The starting design is an 85-residue minibinder that lays its second helix across a mostly helical face of its target, a hemerythrin HHE cation binding domain-containing protein from Actinomycetes.

Target: MDERLRAFGTQLIIVHDWLRKELSRLREDMDAYLDGRGGRPRDLLAHCMTFCTALSRHHTGEDTHAFPALAEQFPELAPTLEKLREDHHLVTGILGKLESLVAGADPADAERVRSELDGLAAIMESHFSYEERRIVTALNELAHGYDGTGLDLTALAAPRRST

Starting binder: SKERERRIKELEKKLAQAEKNKAENEEQIMETEEEIEEIEAAGGKSEADQDRLVELRNKLVWLKADLDEYLLPIFAYQLKISRLQ

This is the structural model for those sequences.
Amino acid sequence: MDERLRAFGTQLIIVHDWLRKELSRLREDMDAYLDGRGGRPRDLLAHCMTFCTALSRHHTGEDTHAFPALAEQFPELAPTLEKLREDHHLVTGILGKLESLVAGADPADAERVRSELDGLAAIMESHFSYEERRIVTALNELAHGYDGTGLDLTALAAPRRST
Amino acid sequence: SKERERRIKELEKKLAQAEKNKAENEEQIMETEEEIEEIEAAGGKSEADQDRLVELRNKLVWLKADLDEYLLPIFAYQLKISRLQ
């Protein structure tokens, strides 16, 4: 149990880190395009669509596989997981705005495009950071809690709370 | 019980298929990373090289997204099997 929970937390961070890197590359490619330093609008849009699809698939996998399994095994996580599902809905809207921004990007309007892109990226980073903080901390506590919890080996405390 | 055992076998079948898909995907990731490294090591500066690198980097994002899509249900199946045992 402990090793599996820790491996999932590690994999979550790994997936988020490559998504962060891809978003950073998209932002760099946009900067180059807006400055006239190269890049084709078609390649920017293709890169954006690939990133948005990857993040949507990641959230779908969490919402349909990992989070339901975690909530069944660890009912005390359910409020956190529901909040994360709500965040995924908001992120879907942010990804739509990102696609529209990239599709309509005009170098004549570079300052506005950069400002909007920075705002969208900040919201996505806030979501990654929140999910990591809440999920990884909870999984590490549960892994240690199985060994010493209730953090003792005899019981999980969550089912005894009535909130 | 007999129903619990049947459910475990069903989950084990799904887990085995997802692990097979994951392994095939990991092989494609490695091959794609190797091609990127080869182009960059040879200089990678021609227009054709840059077009190929763009294509390969996008392919790698798709492959990593596919890998994640296998890993999430693998984790879920393992948890469910552990609960039933």

Along that helix, the binder's V61 and W62 sit by target T50, its D66 and D68 make polar links to target R57 and H58, and its L72 and F75 meet target F8. All structures and binding outcomes here are computer predictions, not measurements. Each mutant is compared with the parent sequence, the best design up to that point.

Problem: What does the swap F75M do?

Solution: Predicted affinity falls sharply. The phenylalanine touches target L5, F8, A66 and L70, while methionine keeps only F8. This hydrophobic patch probably needs the breadth of a ring to cover it.

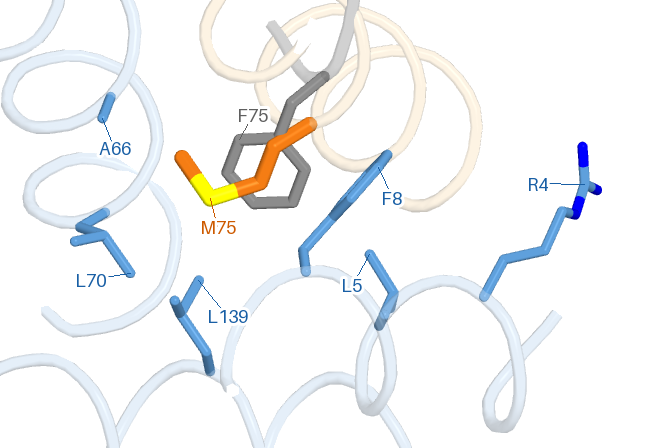
F75M, with the old side chain gray, the new one orange, and target residues including L5, F8, A66 and L70 blue. The close-ups each come from a single predicted structure, whose polar contacts are dashed; the text follows the consensus of the predictions, so the two can differ.

Problem: How does L72R fare?

Solution: Predicted binding is greatly reduced. Leucine rests against target F8, G61 and E62. The mutant cannot be placed reliably on the target, so its contacts are unknown, but burying a charge beside F8 is plausibly costly.

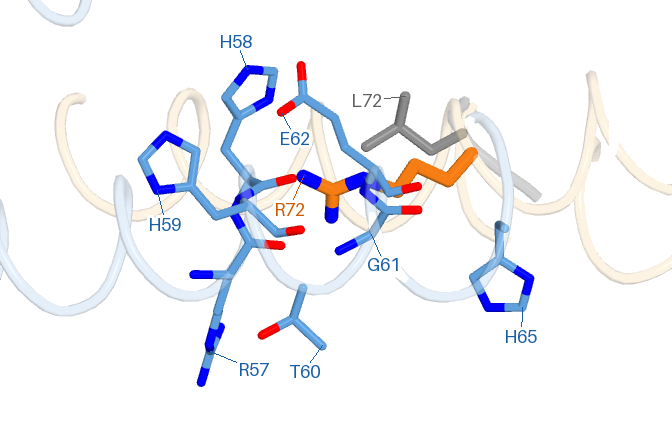
L72R laid onto the parent's pose, near target H58, G61, E62 and H65.

Problem: What about L72M at the same position?

Solution: Predicted binding is improved, and M72 enters the parent sequence. Methionine meets the same target residues, F8, G61 and E62. The contacts alone don't explain the gain, though an unbranched, flexible chain may settle among them more easily.

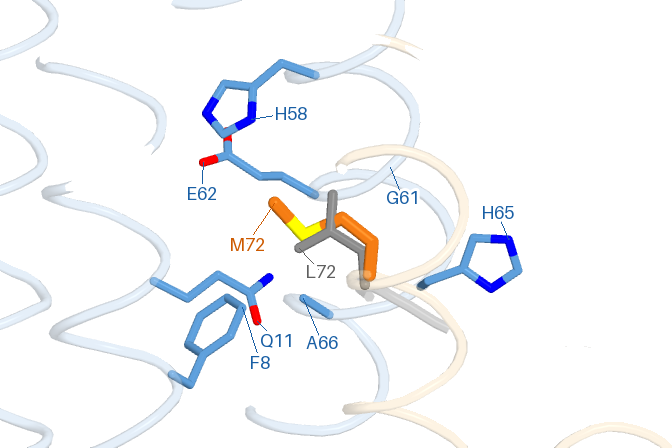
L72M among target F8, G61 and E62.

Problem: What happens when V61M and W62L come together?

Solution: Predicted affinity rises, and both swaps are kept. M61 retains valine's contacts with target W18, E22 and T50 and extends to F51 and A54. L62 touches target T50 and T53, as tryptophan does, and binder D51 gains a salt bridge to target R40. Methionine's longer reach is a plausible cause, but neither swap is tested alone.

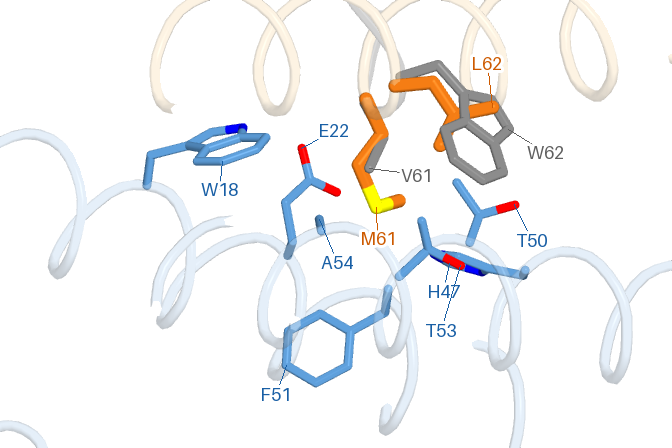
V61M and W62L against target W18, E22, T50, F51, T53 and A54.

Problem: What is the effect of M72F?

Solution: It is predicted to impair binding, so methionine stays. The ring keeps target F8, G61 and E62 and adds H58 and A66. Touching more residues need not mean fitting better, and a rigid ring may crowd this spot.

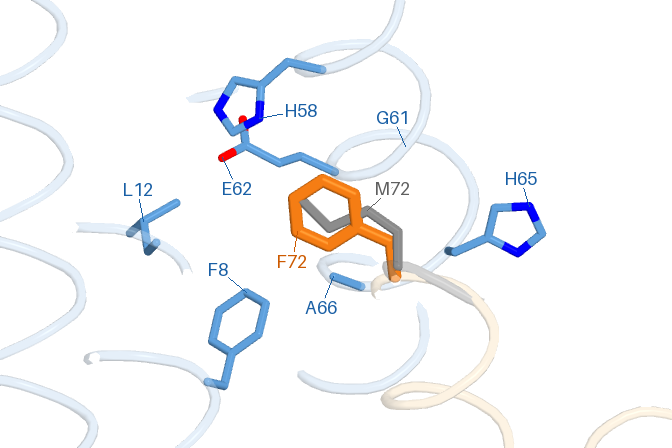
M72F surrounded by target F8, H58, G61, E62 and A66.

Problem: What comes of lengthening an acid with D51E?

Solution: Predicted binding is unchanged, and the parent keeps D51. Either acid forms the salt bridge with R40, on a target loop, so the exact length seems unimportant.

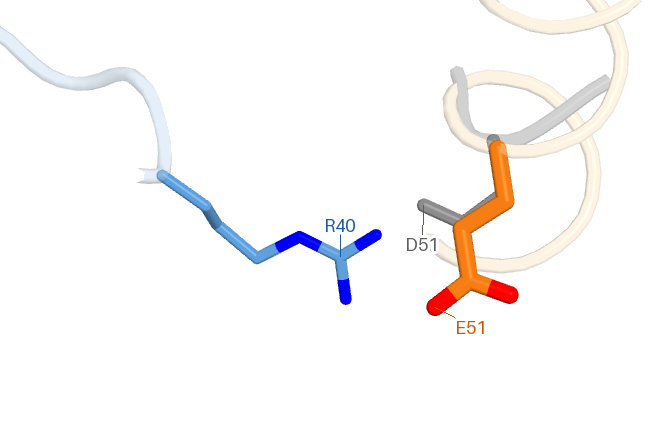
D51E beside target R40.

Problem: How does R83N, near the binder's end, compare?

Solution: Predicted affinity stays about level, and the swap is not kept. Arginine touches target E72 and Q73 and pairs with the charge of E72, whereas asparagine reaches only Q73. A salt bridge at the rim, where water competes, may be worth little.

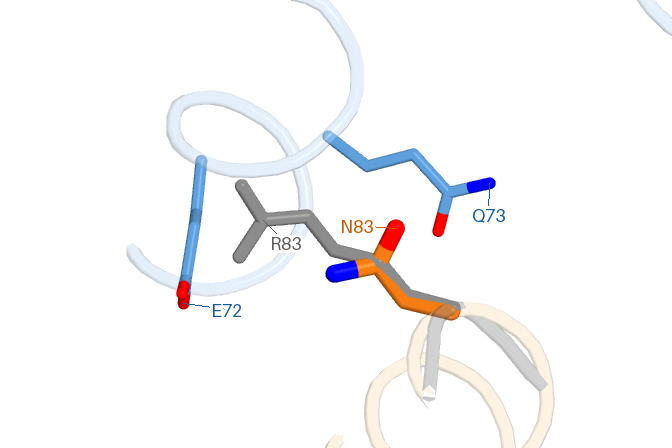
R83N near target E72 and Q73.

Problem: What does Q78I change?

Solution: Predicted binding is reduced, so Q78 remains. Both side chains lie against target R4, but polar glutamine is probably a better neighbor for that charge than branched, greasy isoleucine. Farther away, binder M61 also loses touch with target A54.

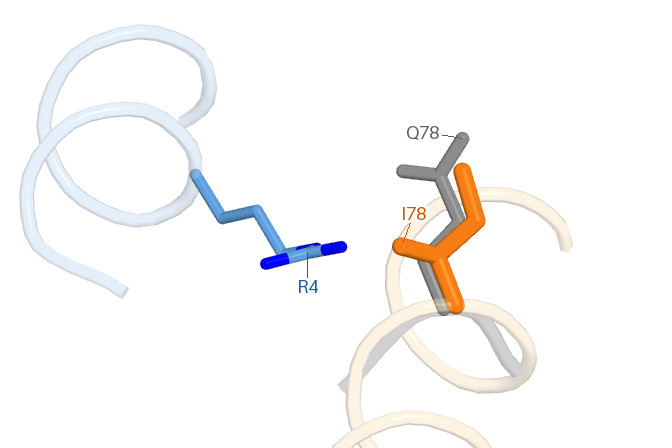
Q78I next to target R4.

Problem: What if R83K exchanges one positive charge for another?

Solution: Predicted binding is essentially the same, and R83 stays. Lysine keeps target Q73 but loses the salt bridge to E72, again suggesting that this pairing is dispensable.

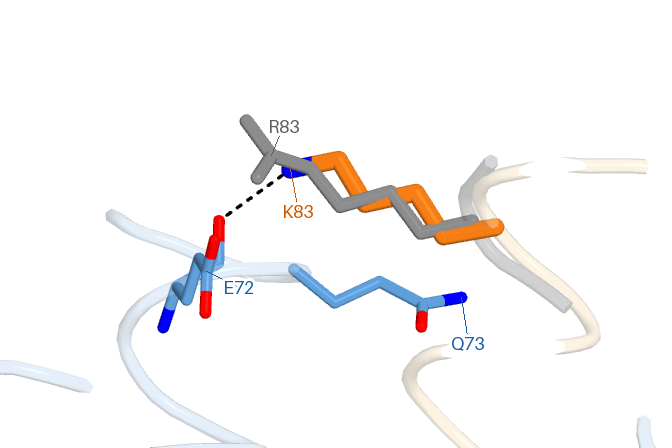
R83K with target E72 and Q73.

Problem: Where does E69V leave the design?

Solution: Predicted affinity holds steady, and the parent stands. Glutamate leans on target R57 without forming a salt bridge, and valine offers a similar contact, so the charge appears unnecessary.

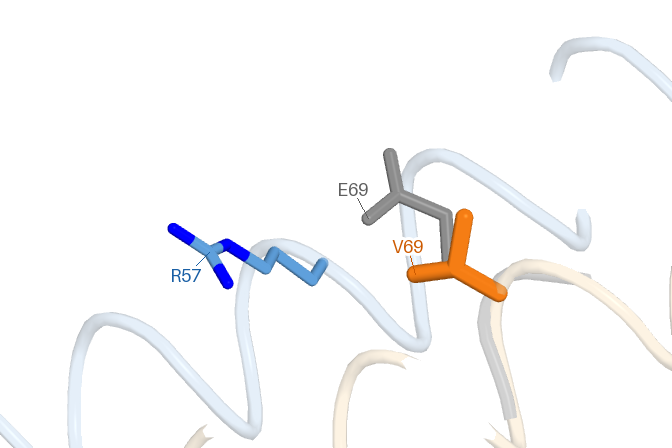
E69V alongside target R57.

Problem: How does the pair K64H and D68N perform?

Solution: Predicted affinity falls, and neither swap is retained. H64 still touches target W18. N68 keeps target V15 but loses aspartate's contact and hydrogen bond with H58, while binder M61 slips away from target A54. This mutant cannot show which swap is responsible.

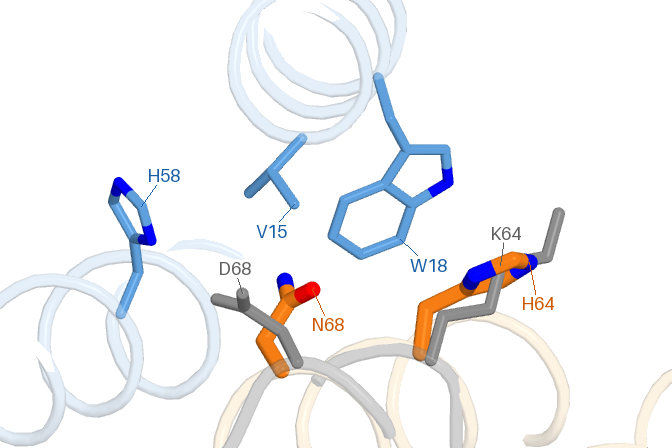
K64H and D68N facing target V15, W18 and H58.

Problem: What follows from P73M?

Solution: The swap is predicted to improve binding and joins the parent sequence. Both residues contact target H65. Nearby, binder K80 now reaches target A69 and binder R83 hydrogen-bonds to the backbone of target E72, although binder E69 leaves target R57. Proline lacks the backbone NH that a helix uses for hydrogen bonding, so replacing it may let this stretch sit better.

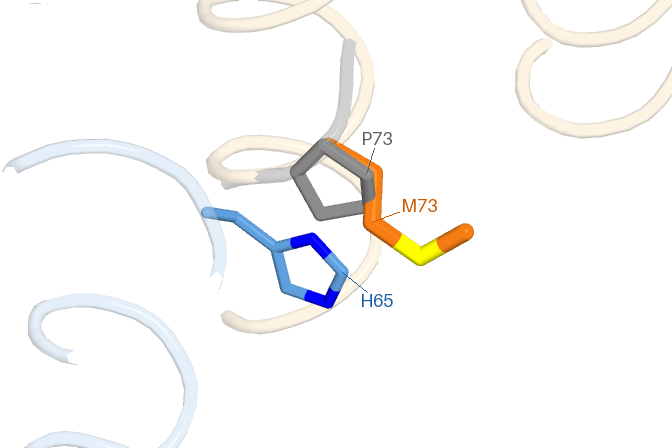
P73M against target H65.

Problem: What does reversing a charge with K14E do?

Solution: Predicted binding is unchanged, and K14 is retained. This position lies on the binder's first helix, where neither residue makes lasting contact with the target.

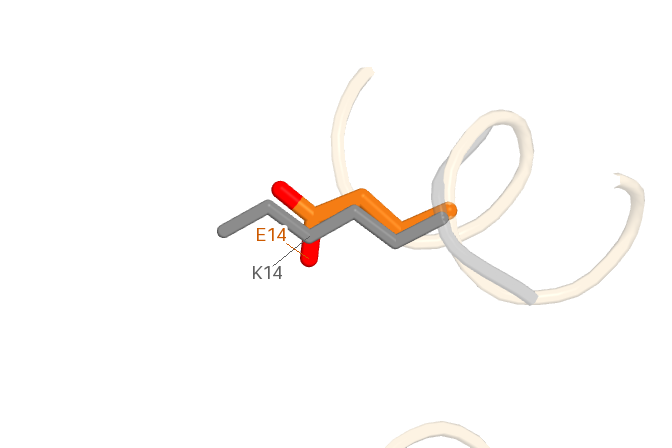
K14E, with no target residue close enough to draw.

Problem: How does the interface respond to L71P?

Solution: Predicted binding is reduced, so leucine stays. It rests on target Q11, which proline only grazes. Binder M72 shifts from target F8 to H58 and A66, and binder K80 loses target A69. Proline probably distorts the helix and displaces its neighbors.

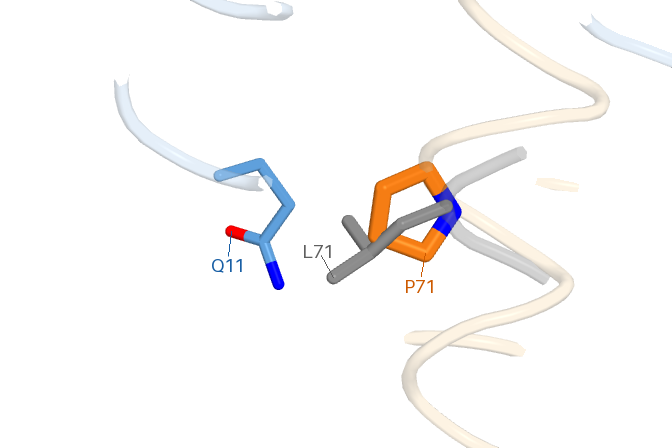
L71P beside target Q11.

Problem: What is the result of R83Q?

Solution: Predicted affinity is about the same, and the parent keeps arginine. Glutamine merely brushes target E72 and Q73, giving up both the salt bridge and the backbone hydrogen bond. Neither link seems to contribute much.

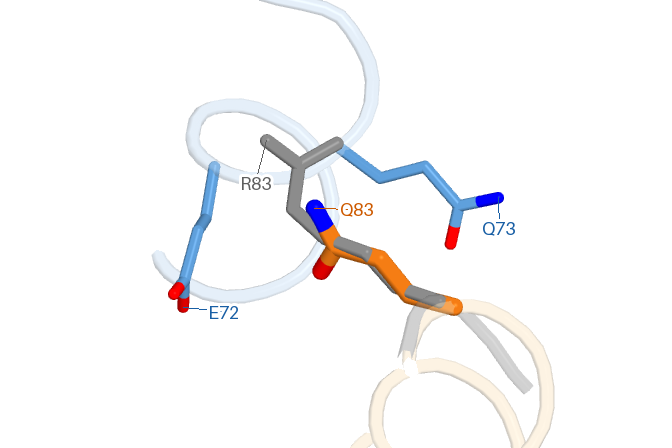
R83Q by target E72 and Q73.

Problem: What happens with D68S?

Solution: Predicted binding is unchanged, and D68 remains. Serine keeps target V15 and loses H58, hydrogen bond included. New contacts from binder A65 to target R57 and from binder M72 to target A66 may compensate. Losing that hydrogen bond is therefore unlikely to be the whole explanation for the K64H and D68N mutant.

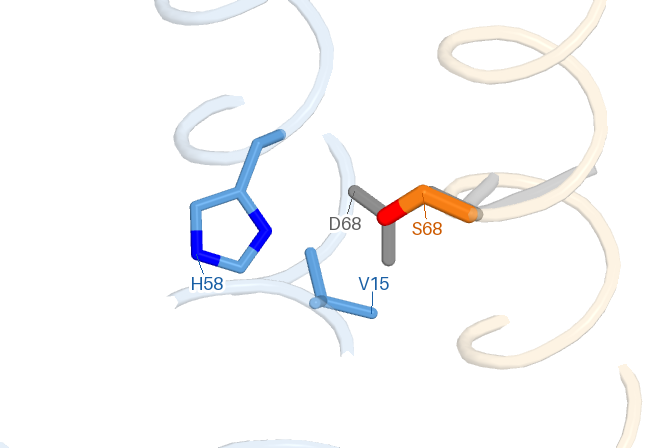
D68S near target V15 and H58.

The best design overall carries V61M, W62L, L72M and P73M, and its predicted binding is greatly improved over the start.

Final binder: SKERERRIKELEKKLAQAEKNKAENEEQIMETEEEIEEIEAAGGKSEADQDRLVELRNKLMLLKADLDEYLMMIFAYQLKISRLQ

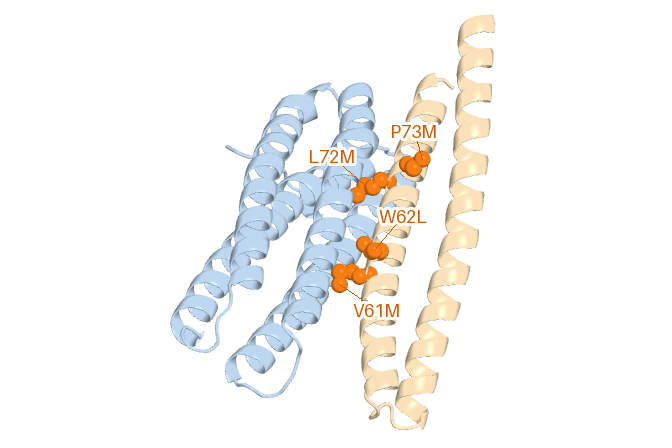
The final complex, with the target pale blue, the binder pale orange, and side chains that differ from the start as orange spheres.

For this target, the predictions favor a regular helix with well-fitted hydrophobic side chains. Binder position 75 prefers phenylalanine to methionine against target L5, F8, A66 and L70. Binder position 72 does best with flexible methionine, ahead of leucine and phenylalanine. The binder's M61 and L62 are favored as a pair around target T50, and its polar Q78 is preferred to isoleucine beside target R4.

Binder positions 14, 51, 68, 69 and 83 tolerate the single swaps tried, even where a salt bridge or hydrogen bond disappears. The predictions argue against combining K64H with D68N, against proline at 71 or 73, and most strongly against putting arginine at 72 or trading away the ring at 75.